# Refining a minibinder against a death-on-curing family toxin

The target is a type II toxin-antitoxin system death-on-curing family toxin from Microbacteriaceae.

Target sequence: MIVRYLDFETICLINERFCGQGAGVRDRNGVRSVALRPQATWEGADLFPRVVDKAAAYLHGFATTQYFRDGNKRTSFLCATVFIEGNDLIFDGPTIDEAEAFLLSVAAKERSIADVALWLDRYSFGRRAWKRLQAWQDLEDYGHL

Starting minibinder: SSKKRKKAIRAILSIVDVADFFDVLEEFKDHFQYNPGALKLIKEAKKKIKKAAKKFKKAKKEKGGDEKAFEFLKKMIATLADLVKKIKALN

Every structure and binding effect described here is computed, not measured.

## 1. Y34D and K88R

The first variant pairs Y34D with K88R and is predicted to weaken binding greatly. In the starting binder, loop residue Tyr34 rests against target Arg50, while Lys88 in helix 4 forms a salt bridge with target Asp92 and lies against Tyr123 and Phe125. The variant cannot be placed reliably on the target, so contacts cannot explain the loss. The starting design remains the incumbent, the best so far and the base for the next variant.

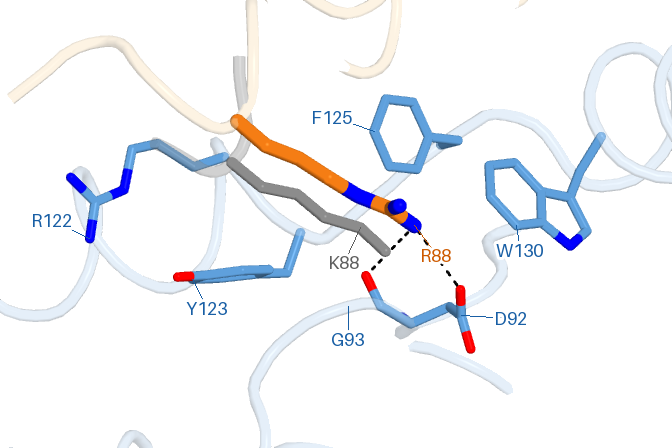
K88R near target Asp92, Tyr123 and Phe125, with the old side chain gray, the new one orange and target residues blue. Here and below, any dashes link polar atoms that lie close in one sampled model; a bond that most other predictions lack is treated as absent in the text.

## 2. I9Q, F70R and A89W

With I9Q, F70R and A89W, predicted affinity falls sharply. Binder Phe70 in helix 4 lies against target Glu140 and Gly143, whereas arginine instead hydrogen bonds to the backbone of target Leu145. Binder positions 9 and 89 only graze the target before and after, but Ile15 loses target Leu139. The new bond may be poor compensation for the lost packing.

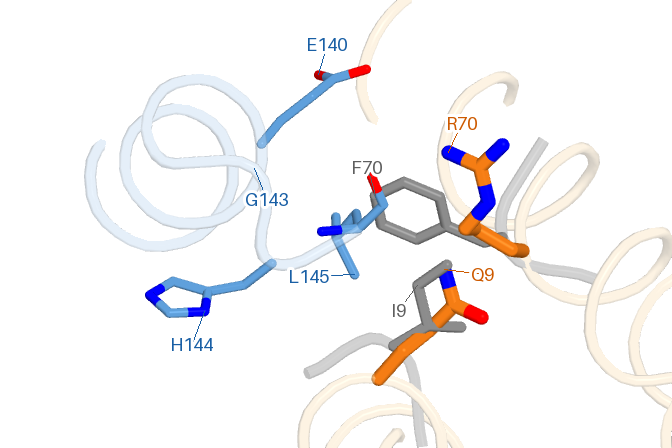
F70R and I9Q with target Glu140, Gly143, His144 and Leu145.

## 3. I15T and F32Y

I15T and F32Y are predicted to destabilize the complex substantially. In binder helix 2, Tyr32 keeps phenylalanine's contacts with target Asp121 and Phe125 and adds a hydrogen bond to the Ser124 backbone. However, the smaller, polar Thr15 in helix 1 hardly reaches target Leu139, and binder Phe28 loses target Phe125. Reduced hydrophobic contact is a plausible cause.

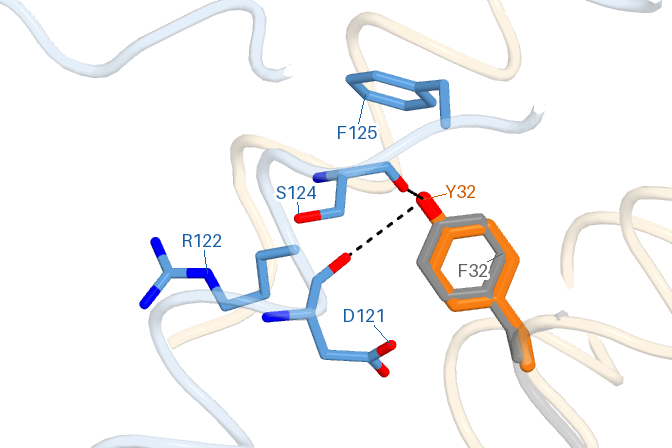
F32Y beside target Asp121, Ser124 and Phe125.

## 4. A11E, D23E and F72A

Predicted binding is stronger with A11E, D23E and F72A. In binder helix 1, Glu11 hydrogen bonds to target Tyr142, where alanine makes no lasting contact. Glu23 preserves the binder's salt bridge to target Arg132, and position 72 stays off the interface. Binder Lys88 loses its backbone hydrogen bond to target Arg122. No single substitution can be credited, and all three enter the new incumbent.

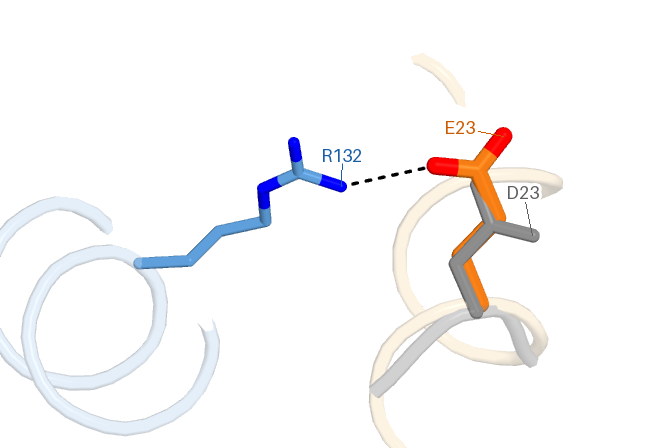
D23E next to target Arg132.

## 5. R5T, V24Y and Y34M

The predicted effect of R5T, V24Y and Y34M is strongly negative. The incumbent's Arg5 bonds to the backbone of target Gly143, its Tyr34 meets target Arg50, and its Val24 nestles among target Ala129, Arg132 and Trp136. Tyrosine may be too large for valine's place in helix 2, but the variant yields no dependable model in which to check.

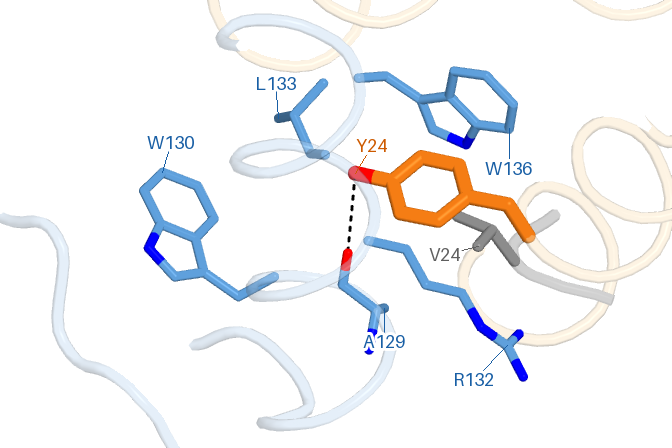
V24Y among target Ala129, Arg132 and Trp136.

## 6. E27S, F28Y and L90Y

Combining E27S, F28Y and L90Y is predicted to weaken binding. In binder helix 2, the short Ser27 loses glutamate's hydrogen bond to the target Ala129 backbone, and Tyr28 keeps Ala129 but gives up Phe125. Near the binder's end, Tyr90 drops a backbone bond to target Arg122, and Val84 loses target Trp130. The cost could be spread over several of these losses.

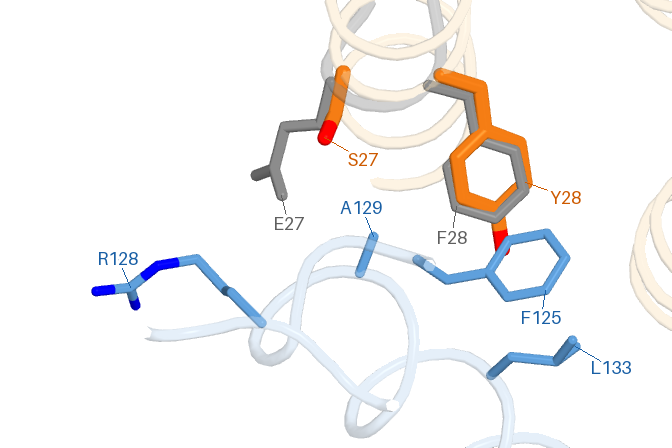
F28Y and E27S near target Phe125 and Ala129.

## 7. F32H, L73F and I77V

Predicted affinity rises with F32H, L73F and I77V. Binder His32 retains ring packing against target Asp121 and Phe125 while hydrogen bonding to the Asp121 side chain and the backbones of Asp121 and Ser124. A polar ring seems well suited to this partly polar surface.

In binder helix 4, Phe73 reaches target Trp136, Leu139 and Glu140, where leucine has no stable contact, and Val77 keeps isoleucine's contacts with target Trp136 and Gln137. Binder Asn35 also gains target Leu118. This variant becomes the incumbent.

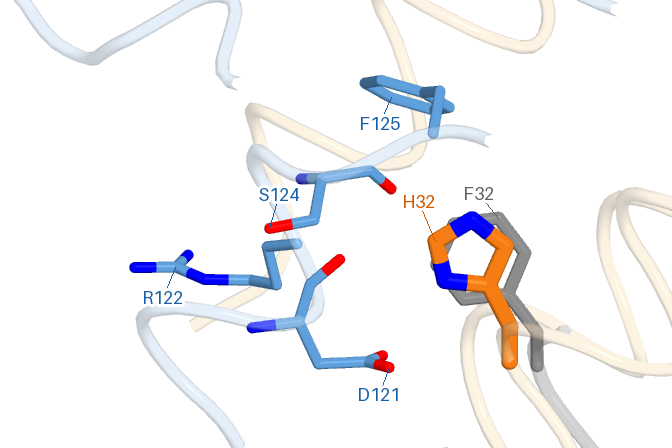
F32H with target Asp121, Ser124 and Phe125.

## 8. N35K, K74N and K88M

N35K, K74N and K88M make predicted binding much weaker. Binder Met88 still lies against target Tyr123 and Phe125 but has no charge to pair with Asp92. The binder's Lys35 loses asparagine's hydrogen bond to target Asp121, its Asn74 loses target His144, and its His31 and His32 lose bonds to the target backbone. The missing salt bridge is one suspect among several.

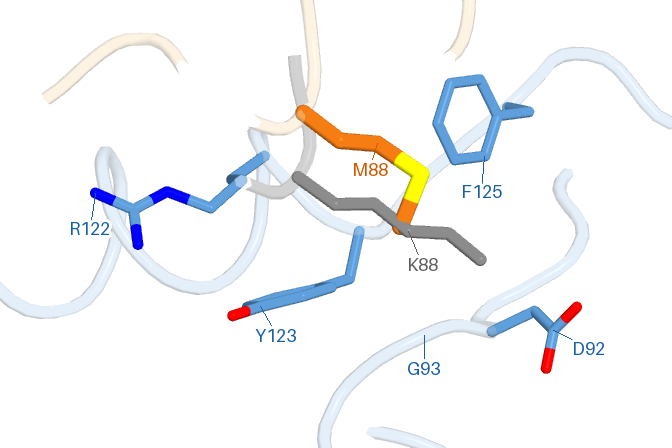
K88M near target Asp92, Tyr123 and Phe125.

## 9. D20E, H32Q and V77I

D20E, H32Q and V77I have a negative predicted effect. Binder Gln32 still bonds to the backbones of target Asp121 and Ser124, but lacks histidine's packing, and neighboring His31 loses its hold on target Ser124. Binder Glu20 and Ile77 both stay against target Trp136, though they leave Arg132 and Gln137, respectively. This hints that position 32 benefits from a ring as well as hydrogen bonds.

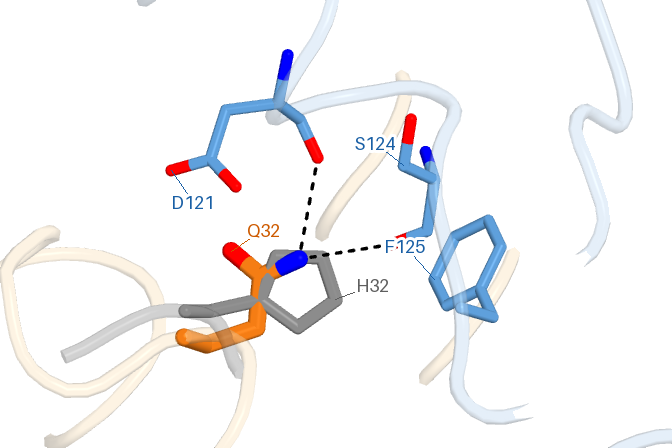
H32Q beside target Asp121, Ser124 and Phe125.

## 10. E11D, F21L and A81L

Predicted affinity is essentially unchanged by E11D, F21L and A81L. The binder's shorter Asp11 loses the hydrogen bond to target Tyr142, while Leu21 takes over phenylalanine's contact with target Trp136. In helix 4, Leu81 settles against target Leu133 and Gln137, which alanine only brushes. Gains and losses may cancel, or each may matter little. The incumbent stays.

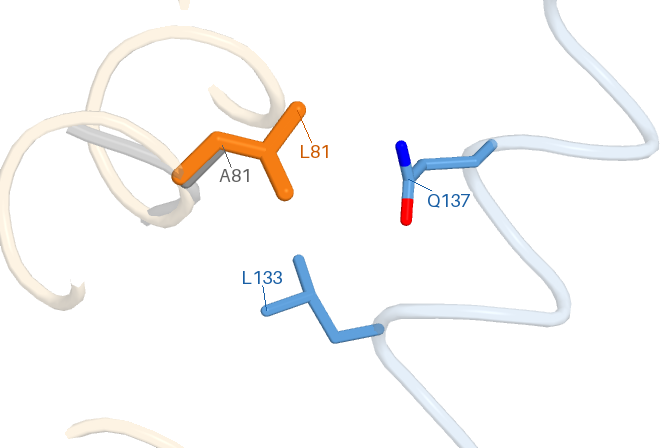
A81L next to target Leu133 and Gln137.

## 11. F73R and V84W

Together, F73R and V84W are predicted to destabilize the complex severely. Binder Arg73 trades aromatic packing for a salt bridge to target Glu140 and a bond to the Trp136 backbone. The bulky Trp84 leaves valine's partner, target Trp130, and lies along Tyr123, Ser124 and Phe125. Binder Ile15, Val24 and Glu27 also lose contacts, suggesting that crowding at helix 4 disturbs the fit elsewhere.

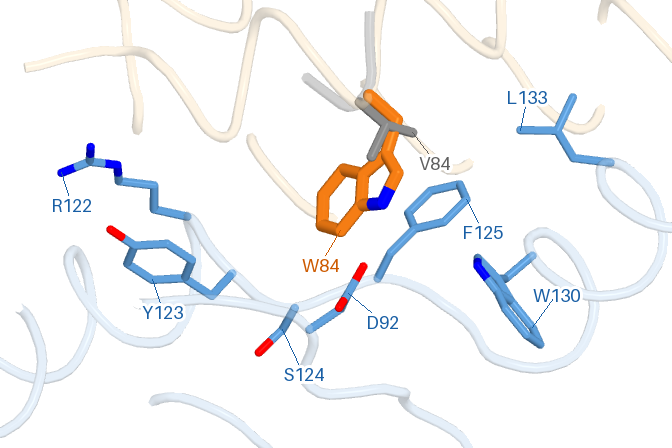
V84W among target Tyr123, Ser124, Phe125 and Trp130.

## 12. F28V and K74G

F28V and K74G leave predicted binding about where it is. Binder Val28 gives up phenylalanine's packing with target Phe125 and Ala129, while Gly74 loses target His144 and scarcely meets Glu140. Binder Phe70 picks up target His144, perhaps compensating. Neither original side chain appears essential, but the incumbent keeps both.

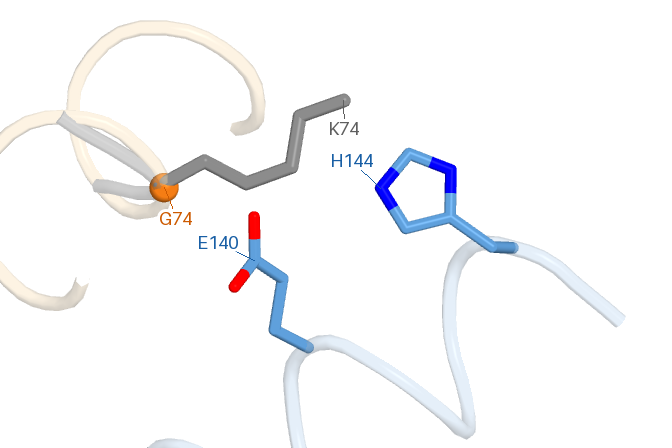
K74G near target Glu140 and His144.

## 13. Y34K and L90Q

Y34K and L90Q are predicted to strengthen binding. Both sit in binder loops: Lys34 rests against target Arg50 as tyrosine does, and Gln90 keeps the backbone bond to target Arg122 without leucine's packing. These contacts do not explain the gain, although polar side chains may suit such loop positions. Both substitutions join the incumbent.

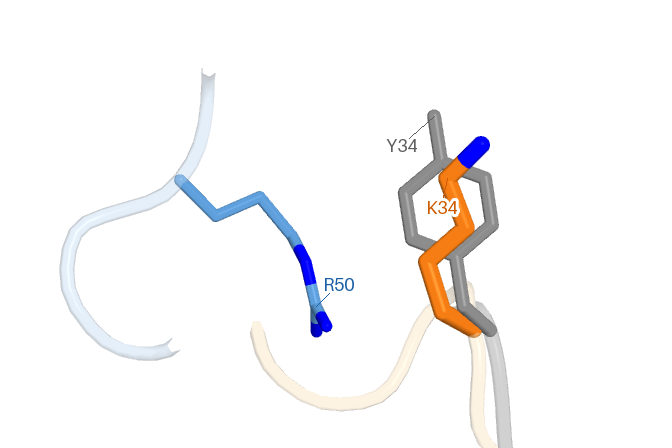
Y34K beside target Arg50.

## 14. I15K, K74L and K88L

Predicted affinity falls steeply with I15K, K74L and K88L. The binder's charged Lys15 hardly contacts the nonpolar target Leu139, which binder Phe73 also loses. In helix 4, Leu74 loses target His144, and Leu88 maintains packing but cannot form the salt bridge to target Asp92. Since glycine is tolerated at binder position 74, positions 15 and 88 are the likelier causes.

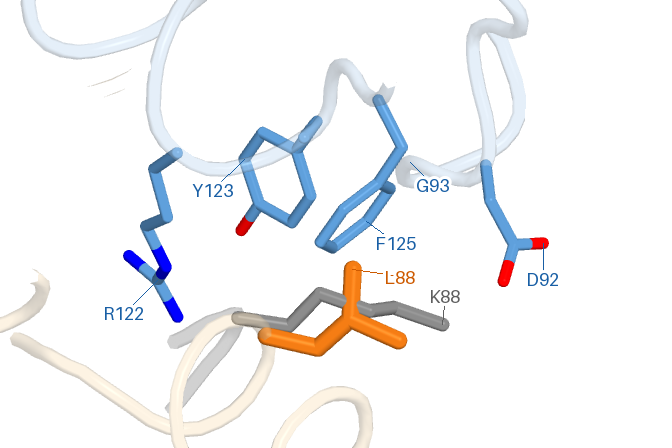
K88L with target Asp92, Arg122, Tyr123 and Phe125.

## 15. E11A, E27D and E62K

The predicted effect of E11A, E27D and E62K is roughly neutral. Binder Ala11 cannot hydrogen bond to target Tyr142, Asp27 touches target Ala129 without bonding to it, and loop position 62 stays clear of the target. Binder His31 and His32 lose hydrogen bonds too. These bonds appear dispensable, which casts doubt on Glu11 as the source of variant 4's gain. The incumbent is retained.

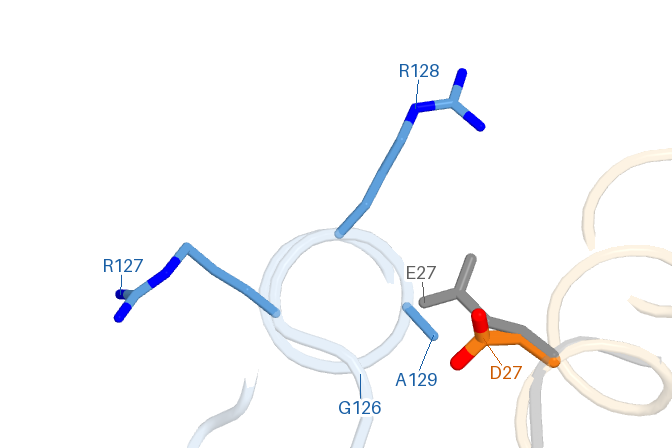
E27D near target Arg128 and Ala129.

## 16. R5K, E27A and F28T

With R5K, E27A and F28T, predicted affinity holds about steady. The binder's Lys5 and Ala27 lose hydrogen bonds to the backbones of target Gly143 and Ala129, respectively. Its Thr28 leaves target Phe125 and only skims Ala129, while its Phe70 gains target Glu140. This stretch of helix 2 again seems to tolerate smaller side chains, though none is carried forward.

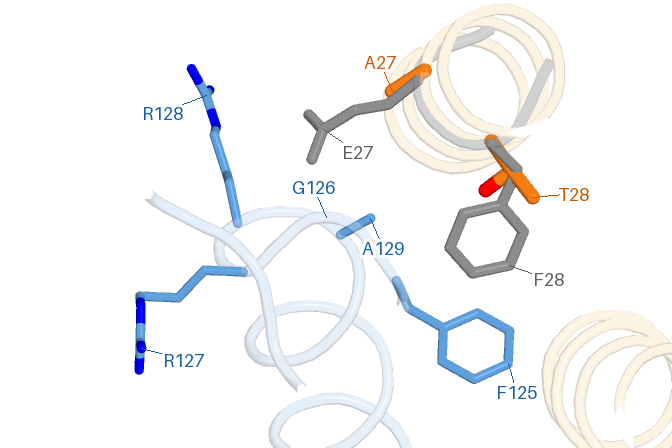
E27A and F28T beside target Phe125, Arg128 and Ala129.

## 17. I12M, D20F and F70S

Predicted binding is weaker with I12M, D20F and F70S. Binder Met12 keeps target Leu139 but loses Tyr142, and binder Phe20 keeps its packing but forfeits a salt bridge to target Arg132. The small Ser70 no longer reaches target Gly143, and binder Arg5 and Phe73 also shed contacts. Thinner packing around the target's last helix and the lost charge pair could both contribute.

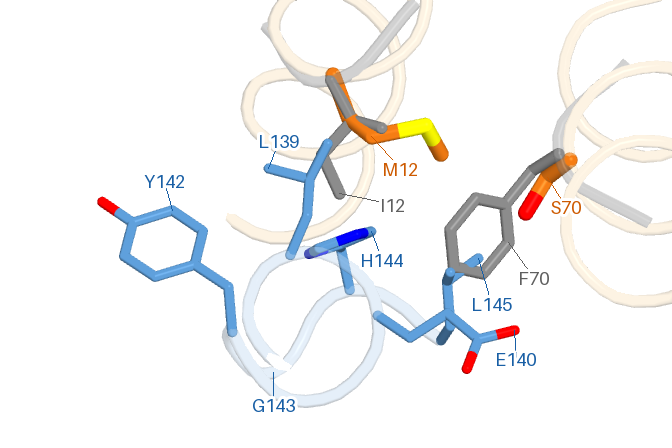
I12M and F70S with target Leu139, Tyr142 and Gly143.

## 18. A8K and H32F

A8K and H32F are predicted to destabilize the complex. Restoring binder Phe32 preserves packing with target Asp121 and Phe125 but removes the hydrogen bonds to Asp121 and Ser124. In helix 1, Lys8 keeps target Tyr142 and adds Leu145, while binder Arg5 and Lys74 lose hydrogen bonds. The result fits a preference for histidine, though A8K may share responsibility.

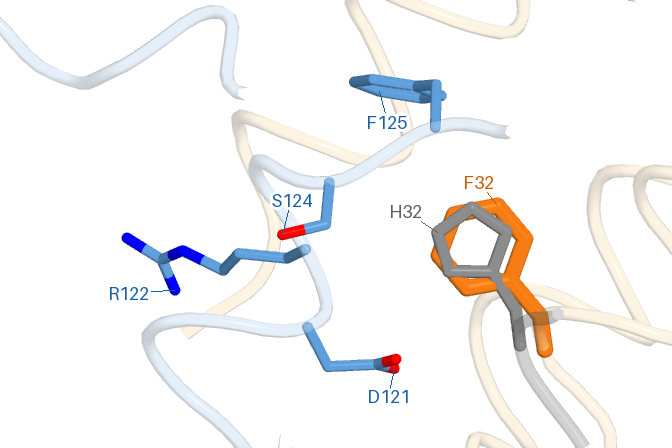
H32F near target Asp121, Ser124 and Phe125.

## 19. H31I and F73L

H31I and F73L make little difference to predicted binding. Binder Ile31 keeps target Leu89, swaps Ser124 for Phe125, and bonds through its backbone to target Arg50. Binder Leu73 loses phenylalanine's contacts, but new loop interactions, including a salt bridge from binder Lys34 to target Asp53, may offset that. The incumbent stands.

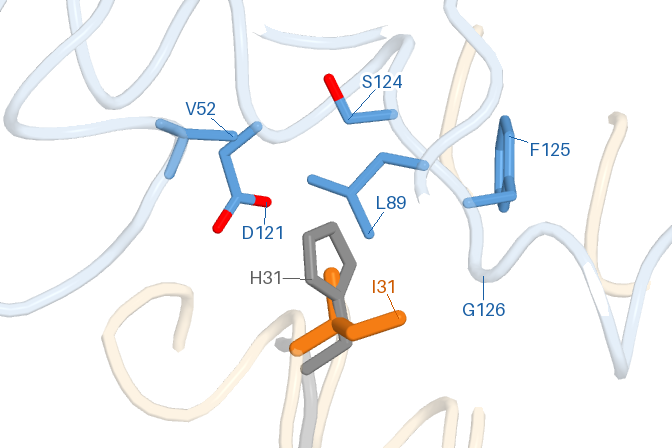
H31I among target Leu89, Ser124 and Phe125.

## The final design

The best design is variant 13, carrying A11E, D23E, F32H, Y34K, F72A, L73F, I77V and L90Q. Its modelled interface is confident, and its predicted binding is much stronger than the starting design's.

Final sequence: SSKKRKKAIREILSIVDVADFFEVLEEFKDHHQKNPGALKLIKEAKKKIKKAAKKFKKAKKEKGGDEKAFEAFKKMVATLADLVKKIKAQN

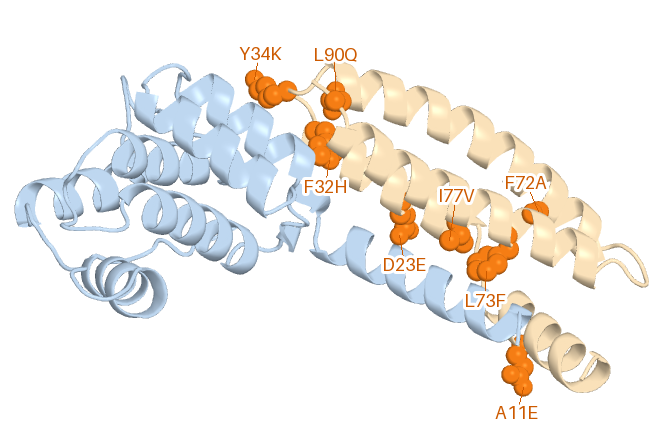
The final complex, with the target pale blue, the binder pale orange and side chains that differ from the start as orange spheres.

## What this target wants from a binder

Because substitutions always come in groups here, each preference is an inference. The predictions favor a hydrophobic face around the target's last helix: binder Ile12 and Ile15 against target Leu139, binder Phe21, Val24, Val77 and Leu80 against target Trp136, and binder Val84 against target Phe125 and Trp130. They also favor keeping binder Phe70 and a nonpolar residue at 73.

Around that face, they favor histidine at binder position 32, which both packs and hydrogen bonds near target Asp121, and lysine at 88, paired with target Asp92. Every variant replacing Lys88, even with arginine, has far weaker predicted binding. The binder's loop pair Lys34 and Gln90 is also favored, and its Asp20 may help by pairing with target Arg132.

Binder positions 11, 27, 28 and 74 can accept smaller side chains. The predictions argue against polar residues at 15, bulky aromatics at 24 or 84, and arginine at 70 or 73, even when it brings a new hydrogen bond or salt bridge.